# Mutational analysis of a minibinder against sulfite reductase

The binder covered a surface of assimilatory sulfite reductase (ferredoxin) made up of an exposed β-strand edge, hydrophobic helix faces and nearby polar loops. The starting design was an 89-residue minibinder with five strands and one helix. All structures and outcomes described here were computed, and none was measured.

Target sequence: MIAAVAEKYNLYTKITGGQRIDMFGARLEQLPEIWKELVDAGFESGQAYGKSLRTVKSCVGSTWCRFGVQDSVAMAIQLELRYRGLRSPHKLKMGVSGCARECAEARGKDVGVIATADGWNLYVGGNGGATPAHAQLLAKDLDDETLIKYIDRYFMYYIRTADRLQRTARWQEELDGGIKHVEDVVVKDTLGIAADLEAAMAKHVDTYIDEWADTLKDPERLRRFRSFVNAPDQKDDSITFVPDERGQMRPATAEEKAAAAQQPVLIGASIPLRSRDENEV

Starting binder sequence: GGLSMDLWFYREDEDGNDNFLYVSLELFEDGSVFMEAAILVRKKDSKYFFPKDSFSYEKDFDNPEEVFEKVYKFVKKFGFDDRPMISIH

Folding the sequences together gives this model.
């Protein structure tokens, strides 16, 4: 399905780790048609490609809210982007409240963030389900960078040490020392593993946007990118790529290549040469 | 649950920082689309994004045509490059 859309619109497709597929070469004006093609193709099967569920709740304090002291919507977007597709022992929920009124119910989440005048307060180990638990304060008045570092350390420590399907609230209660143990590992780094936890999270947090930004700033790379995205007058012998059963791109079979040879197609590093329409008069 | 698609548009600001217009589109079973958007800035020497001028936007749409009209207006209003990265999850 994604390969068919990429073929039709001459898009370069990059298969990334996990459940994300990135497409390049589209123009703004093509987006409505691309969206419609994906919808009409019943891209419901693509939901299995690590469909990202929105797990970061934000209060509406980003609109003109008298009590909002930080942009909770933008922080929630940033956290969602960073932890999207993170594989964990259980589903993780987050909340970002723009003030102490806690419209996002941050203390009922696995990770809760509450704005203050001086920064962000970080709460961990909450659960709002059938057996509710209140998230416990881990650190106060954090700047954006430190907040993200502590969340990185917390999530990665939880991922590496919890049993399968164990929620953070239960996992945290079973730690010898509970929240104090968490503080020692995440904030104080008494085990000396904070850098290792951050490095492990950094491998999960794909830097694809950095690569894209660098590509957009480099005129030579943009010229090569245009060479891959078929210009109508350019012909090239190429290997055609298609998604495999796991969503990874693989070389097309002879039958798949034969089906693709009827239209100009750019999927990946090579472009098949196309014959002109032989109905010349 | 249906299609979830992210769009990343890029520009460099006057200070040489990277600016991104991020747009998230999520299709629901009833055919409605939830749109979120924000402008995020990455300063030189940082790997983190931060809000610029507190721009953010979110809205439910019944009509996907209106969604892309809004995307078009944001891209043009803020002067972003019109070649997005499209990310599907």
């Amino acid at each position: 399905m994604i390969a068919a859309v990429a073929e039709k619109y001459n898009l370069y497709t990059k298969i990334t780790g996990g459940q994300r597929i990135d497409m390049f070469g589209a123009r703004l004006e093509q987006l409505p048609e691309i969206w419609k093609e994906l919808v009409d193709a019943g891209f419901e099967s693509g939901q299995a490609y690590g469909k990202s569920l929105r797990t970061v709740k934000s209060c509406v304090g980003s609109t003109w809210c008298r009590f909002g002291v930080q942009d909770s919507v933008a922080m929630a977007i940033q956290l969602e982007l960073r932890y999207r597709g993170l594989r964990s022992p259980h589903k993780l929920k987050m909340g970002v409240s723009g003030c102490a009124r806690e419209c996002a119910e941050a203390r009922g989440k696995d990770v809760g963030v509450i704005a203050t005048a001086d920064g962000w307060n970080l709460y961990v180990g909450g659960n709002g389900g059938a057996t509710p638990a209140h998230a416990q304060l881990l650190a106060k008045d954090l700047d954006d960078e430190t907040l993200i570092k502590y969340i990185d350390r917390y999530f990665m420590y939880y991922i590496r040490t919890a049993d399968r399907l164990q929620r953070t609230a239960r996992w945290q209660e079973e730690l010898d020392g509970g929240i104090k143990h968490v503080e020692d590992v995440v904030v104080k780094d008494t085990l000396g593993i904070a850098a290792d936890l951050e490095a492990a999270m950094a491998k999960h947090v794909d830097t694809y946007i950095d690569e894209w930004a660098d590509t957009l700033k480099d005129p030579e790379r943009l010229r090569r990118f245009r060479s891959f995205v078929n210009a109508p007058d350019q012909k090239d012998d190429s290997i055609t790529f298609v998604p495999d059963e796991r969503g990874q791109m693989r070389p097309a079979t002879a039958e798949e290549k034969a089906a693709a040879a009827q239209q100009p197609v750019l999927i990946g590093a090579s472009i098949p040469l196309r014959s002109r329409d032989e109905n010349e008069v | 649950g249906g299609l979830s698609m992210d769009l990343w548009f890029y520009r460099e600001d006057e200070d040489g920082n990277d600016n991104f217009l991020y747009v998230s589109l999520e299709l629901f079973e009833d055919g409605s689309v939830f749109m979120e958007a924000a402008i995020l800035v990455r300063k030189k020497d940082s790997k983190y994004f931060f809000p610029k001028d507190s721009f953010s936007y979110e809205k439910d749409f019944d009509n996907p045509e209106e969604v892309f009209e809004k995307v078009y207006k944001f891209v043009k209003k803020f002067g972003f490059d019109d070649r997005p990265m499209i990310s599907i999850h």

All mutations were in the binder. Each mutant was built from, and compared with, the best design so far, termed the reference.

## The target's strand edge and adjoining helix

The first mutant combined Y10R and L27I. Binder Y10, in strand 1, had no persistent target contact, whereas L27, in strand 2, rested against target W35 and V39. Predicted binding worsened with this pair. No reliable binding mode emerged, so the contacts could not explain the loss or assign it to either mutation.

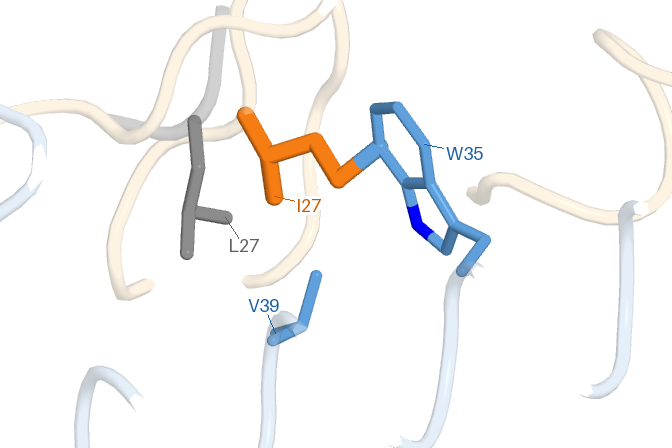
L27I near target W35 and V39, with the old side chain in gray, the new one in orange and target residues in blue. Here and below, any dashes link polar atoms that lie close in one sampled model; the text follows the consensus of the predictions, so the two can differ.

G1N and D82I altered two loop positions. Binder G1 made no lasting contact, while D82 formed a salt bridge with target R27, hydrogen-bonded backbone to backbone with L28 and lay near E29. With these mutations, the binder was predicted to bind less tightly, and its placement became uncertain. Removing the charge that paired with target R27 may have contributed, although D82I was not tested alone.

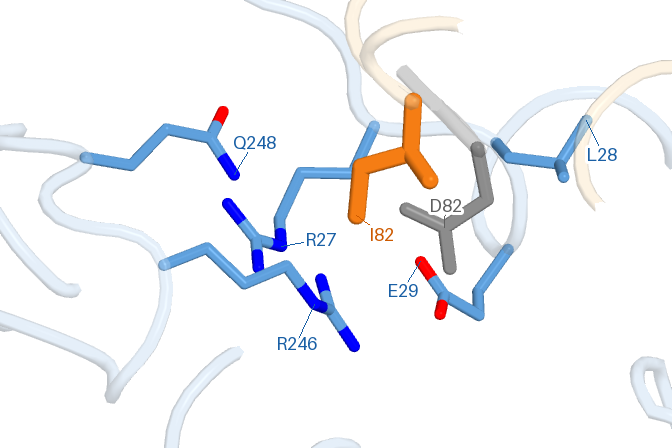
D82I beside target R27, L28 and E29.

P84A replaced a strand 5 proline that touched target L31. With this mutation, modelled binding held about steady, and the reference was retained. The binder shifted, and A84 formed backbone hydrogen bonds with target G25 and A26, plausibly helped by the amide hydrogen that proline lacks. Binder I88 meanwhile lost contact with target M23, perhaps offsetting the gain.

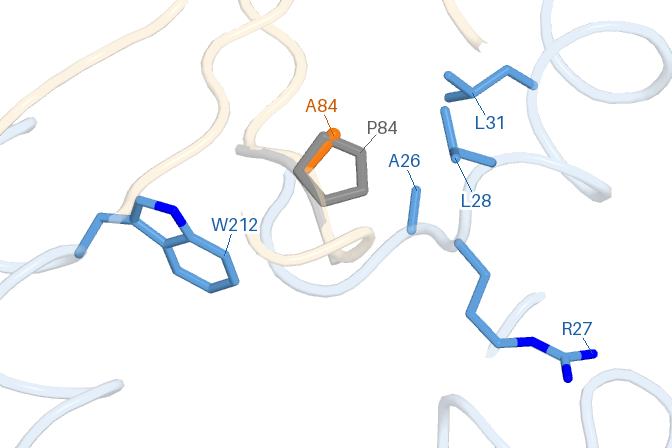
P84A among target A26, R27, L28 and L31.

L7G was paired with I88K. Binder L7 contacted target L31 from strand 1, and I88, in strand 5, paired with the backbone of target I21 while lying against M23 and L38. The reference was predicted to remain by far the better binder. The mutant could not be placed reliably. Deleting a nonpolar side chain and bringing a charge into a hydrophobic site were both plausible causes.

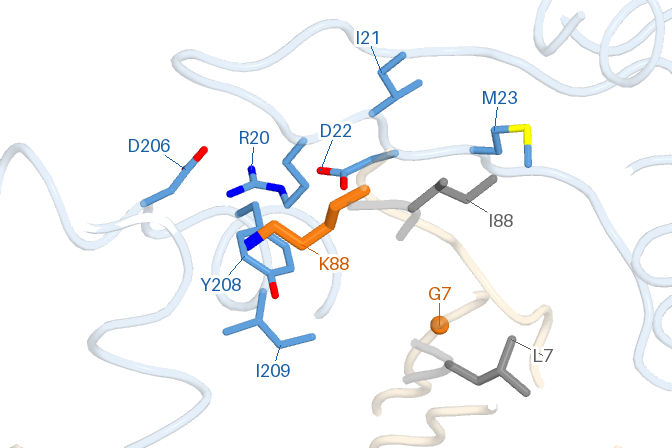
I88K and L7G, with the mutant superimposed on the reference pose, shown with target R20, I21, D22 and M23.

R83K and S87P both fell in strand 5. Binder R83 touched target R27 and lay near the similarly charged R226, while S87 touched target R20 and hydrogen-bonded to D22. The computed effect was a far looser hold on the target, with no well-defined complex. Proline may have distorted the strand that pairs with the target, but its effect was not separated from that of the lysine.

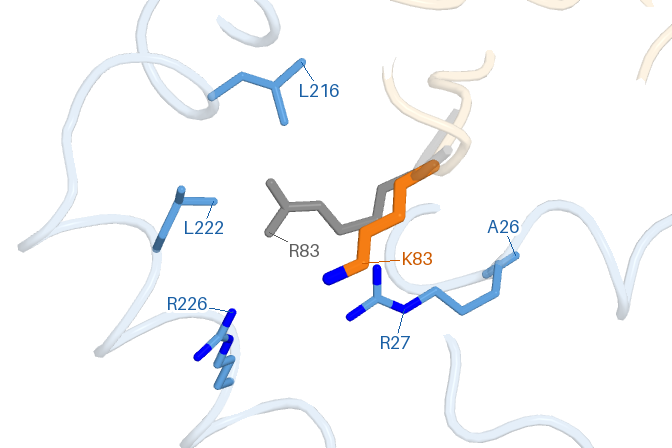
R83K, with the mutant superimposed on the reference pose, near target R27 and R226.

## The binder's sheet and its margins

E36L changed a strand 3 glutamate that lay against target R54. As a result, predicted affinity was gained, and this mutant became the reference. In a shifted pose, L36 nestled against target V56, A76, I77 and E80. Binder Y22 and S24 gained hydrogen bonds to target E80, and S24 also to target T55. Leucine probably suited this largely nonpolar patch and let the sheet approach it without charge repulsion.

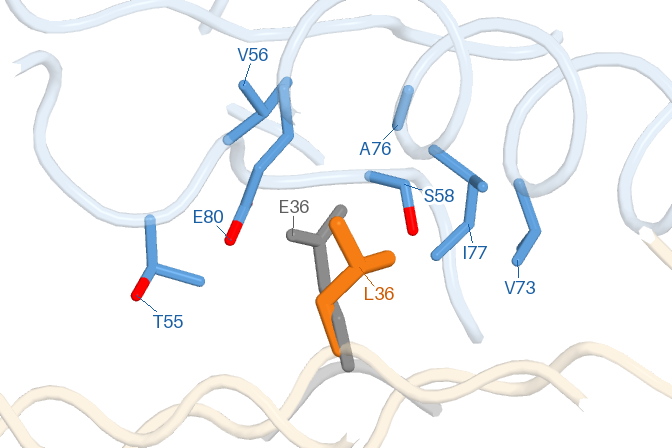
E36L, with the previous binder superimposed on the new pose, among target V56, A76, I77 and E80.

M5L exchanged a strand 1 methionine in contact with target W35. Binding with M5L worsened in the model. Leucine still reached the tryptophan, but binder L36 lost contact with target E80. The branched side chain may have fitted less well than flexible methionine, though the contacts gave no clear explanation.

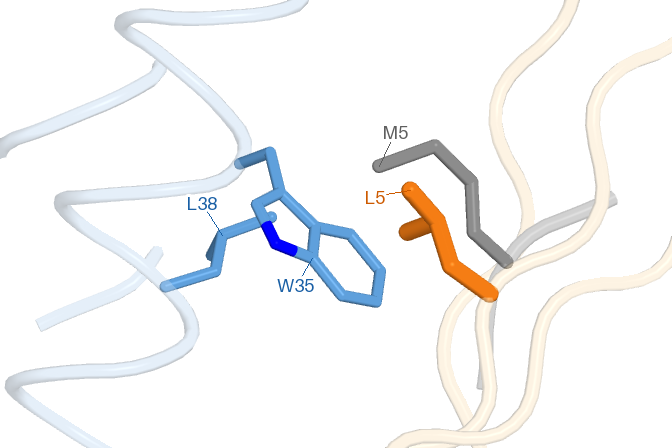
M5L beside target W35 and L38.

L27E was combined with P84A. Binder L27 had rested on target W35 and V39, and P84 on target L31. With both mutations, the binder was predicted to bind more tightly, and the pair was carried forward. E27 kept the leucine's partners, presumably through its methylene groups. A84 hydrogen-bonded to the backbone of target G25 and A26 while still touching L31. Binder I86 gained contacts with target A26 and I34, although binder D82 lost its salt bridge. Better strand pairing may have helped, but P84A alone had been neutral in the starting design, so neither mutation could take sole credit.

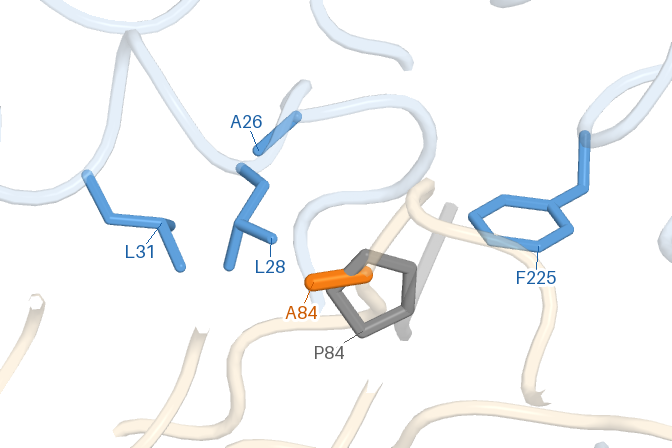
P84A near target A26, L28, L31 and F225.

S4H and K47S affected strand 1 and a loop, respectively. Binder S4 hydrogen-bonded to target S45 and R84, while K47 touched target I209 and formed a salt bridge with D210. With these mutations, computed binding weakened greatly. The pose moved, H4 kept only the backbone bond to target S45, and S47 merely grazed target R82, V205, D206 and I209. Either lost polar interaction could have mattered.

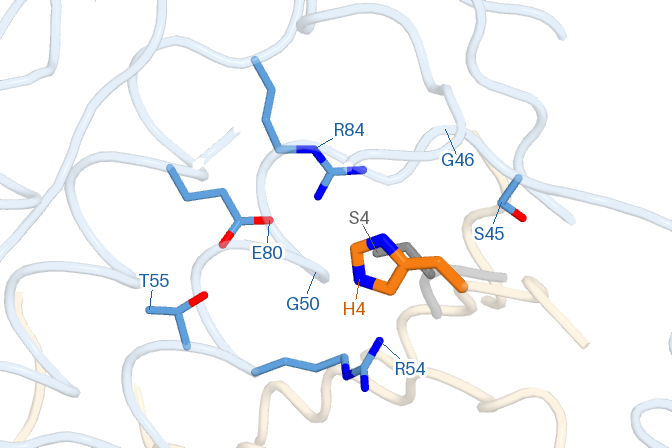
S4H near target S45, T55, E80 and R84.

V75I and I88V lengthened one side chain and shortened another. Binder V75, in the helix, touched target L28, and I88 paired with target I21 and contacted F43. The reference was expected to bind far better than this mutant. In a shifted complex, both positions kept their partners and V88 also reached target I2, but binder F9 left target L28 and binder S4 lost its bond to target R84. Small changes in volume may have disturbed the wider fit.

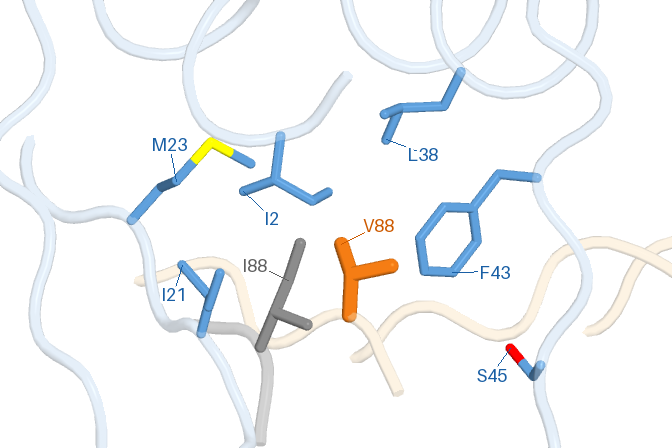
I88V among target I2, I21, M23 and F43.

E26F replaced a strand 2 glutamate that formed a salt bridge with target R54 and a hydrogen bond to the T55 backbone. The predicted effect was a looser hold. Phenylalanine only brushed target W35, R54 and T55, and binder S24 lost its hydrogen bond to target R84. The ring apparently offered too little packing to replace the carboxylate's polar interactions.

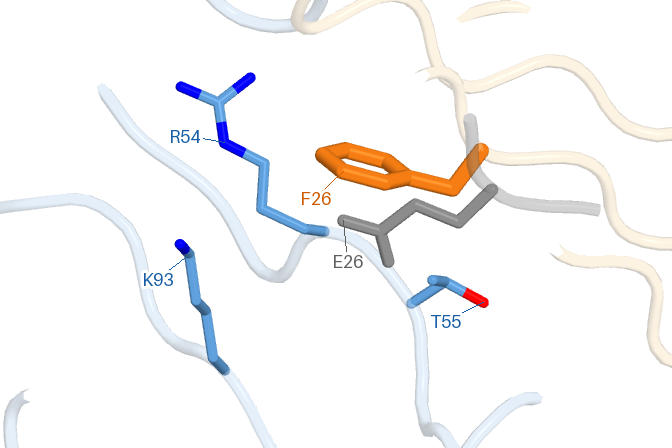
E26F beside target R54, T55 and K93.

L36E restored glutamate where the binder's leucine contacted target A76, I77 and E80. As a result, much predicted affinity was lost. The binder shifted, and E36 lay near the like charge of target E80 without the leucine's packing. Together with E36L, this suggested that the site favored a nonpolar side chain over an acidic one.

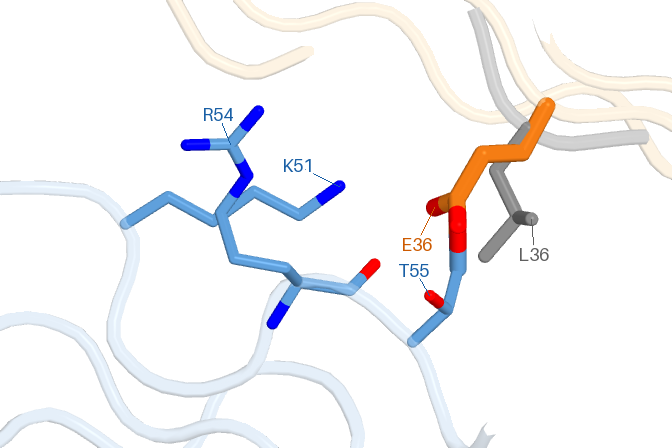
L36E, with the previous binder superimposed on the new pose, near target K51, R54 and T55.

## The interface rim and the binder's helix

E58D was paired with R83Y. Binder E58, in strand 4, had no stable target contact, and R83 now lay against target F225 and V229. Modelled binding improved with this pair, and the mutant became the reference. In the adjusted pose, Y83 rested on target G25 and R27, while D58 scarcely reached target V60. Binder D81 gained a salt bridge with target R226, and binder H89 a hydrogen bond to target Y208. A neutral ring may have suited this arginine-bearing surface, although a contribution from E58D could not be excluded.

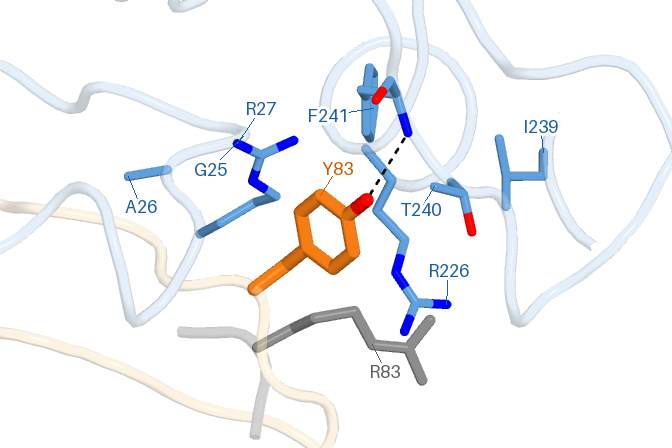
R83Y near target G25, A26, R27 and R226.

K47S, made alone, replaced the loop lysine that paired with target D210. With this mutation, predicted binding weakened sharply. S47 hydrogen-bonded to target R82 and touched V205, but the pose moved, and binder S4 and D6 lost their polar links to target R84. The lysine's salt bridge probably helped orient the binder, and its removal may also have accounted for the outcome of S4H with K47S.

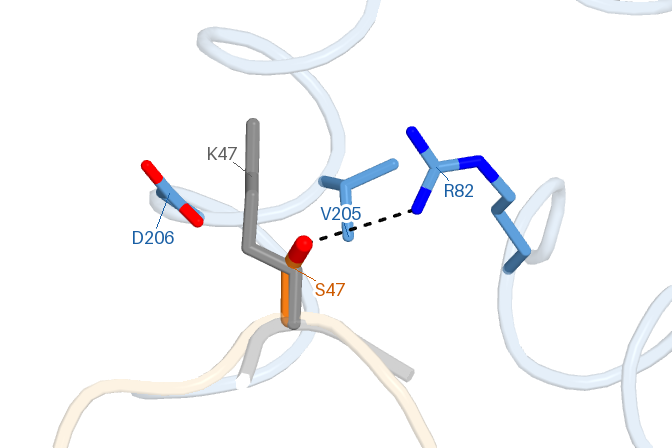
K47S, with the previous binder superimposed on the new pose, near target R82, V205 and D206.

F68Y and V75L both lay in the binder's helix, where F68 contacted target L31, P32 and W35, and V75 contacted target L28. The reference was computed to remain much the better binder. L75 still touched target L28, but in the shifted complex Y68 left target L31 and W35 and lay against L28, E29 and P32. The added hydroxyl may have driven the ring from its hydrophobic site, or the larger residue at position 75 may have displaced the helix.

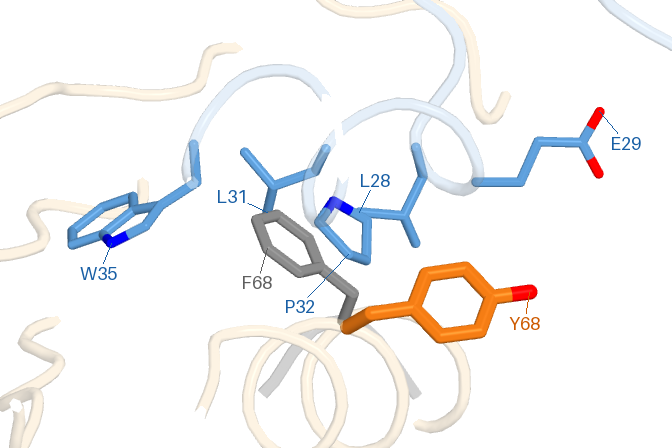
F68Y among target L28, E29, L31, P32 and W35.

## The interface as a whole

The best design carried L27E, E36L, E58D, R83Y and P84A. It was predicted to bind far better than the starting design, and its interface was modelled with confidence.

Final binder sequence: GGLSMDLWFYREDEDGNDNFLYVSLEEFEDGSVFMLAAILVRKKDSKYFFPKDSFSYDKDFDNPEEVFEKVYKFVKKFGFDDYAMISIH

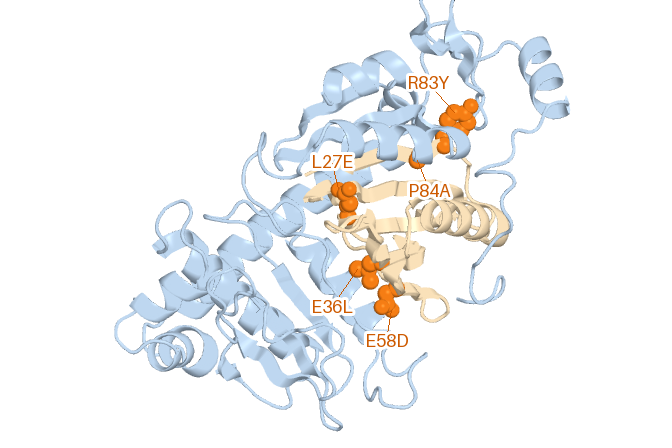
The final complex, with the target in pale blue, the binder in pale orange and side chains that differ from the start as orange spheres.

The predictions favored a binder whose strand 5 paired with the target's strand edge through the backbones of A84, I86 and I88, while M5, L7, F68 and V75 covered the hydrophobic surface around target L28, L31 and W35. Single mutations gave the clearest preferences: leucine at binder position 36 against target A76 and I77, glutamate at 26 for target R54, lysine at 47 for target D210, and methionine over leucine at 5. Support for glutamate at binder position 27, alanine at 84 and tyrosine at 83 came only from paired mutations.

The predictions disfavored an acid at binder position 36 and removal of the charged side chains at 26 or 47. Less directly, the paired mutants argued against glycine at 7, tyrosine at 68, larger residues at 75, isoleucine at 82, proline at 87, and a charged or shorter side chain at 88.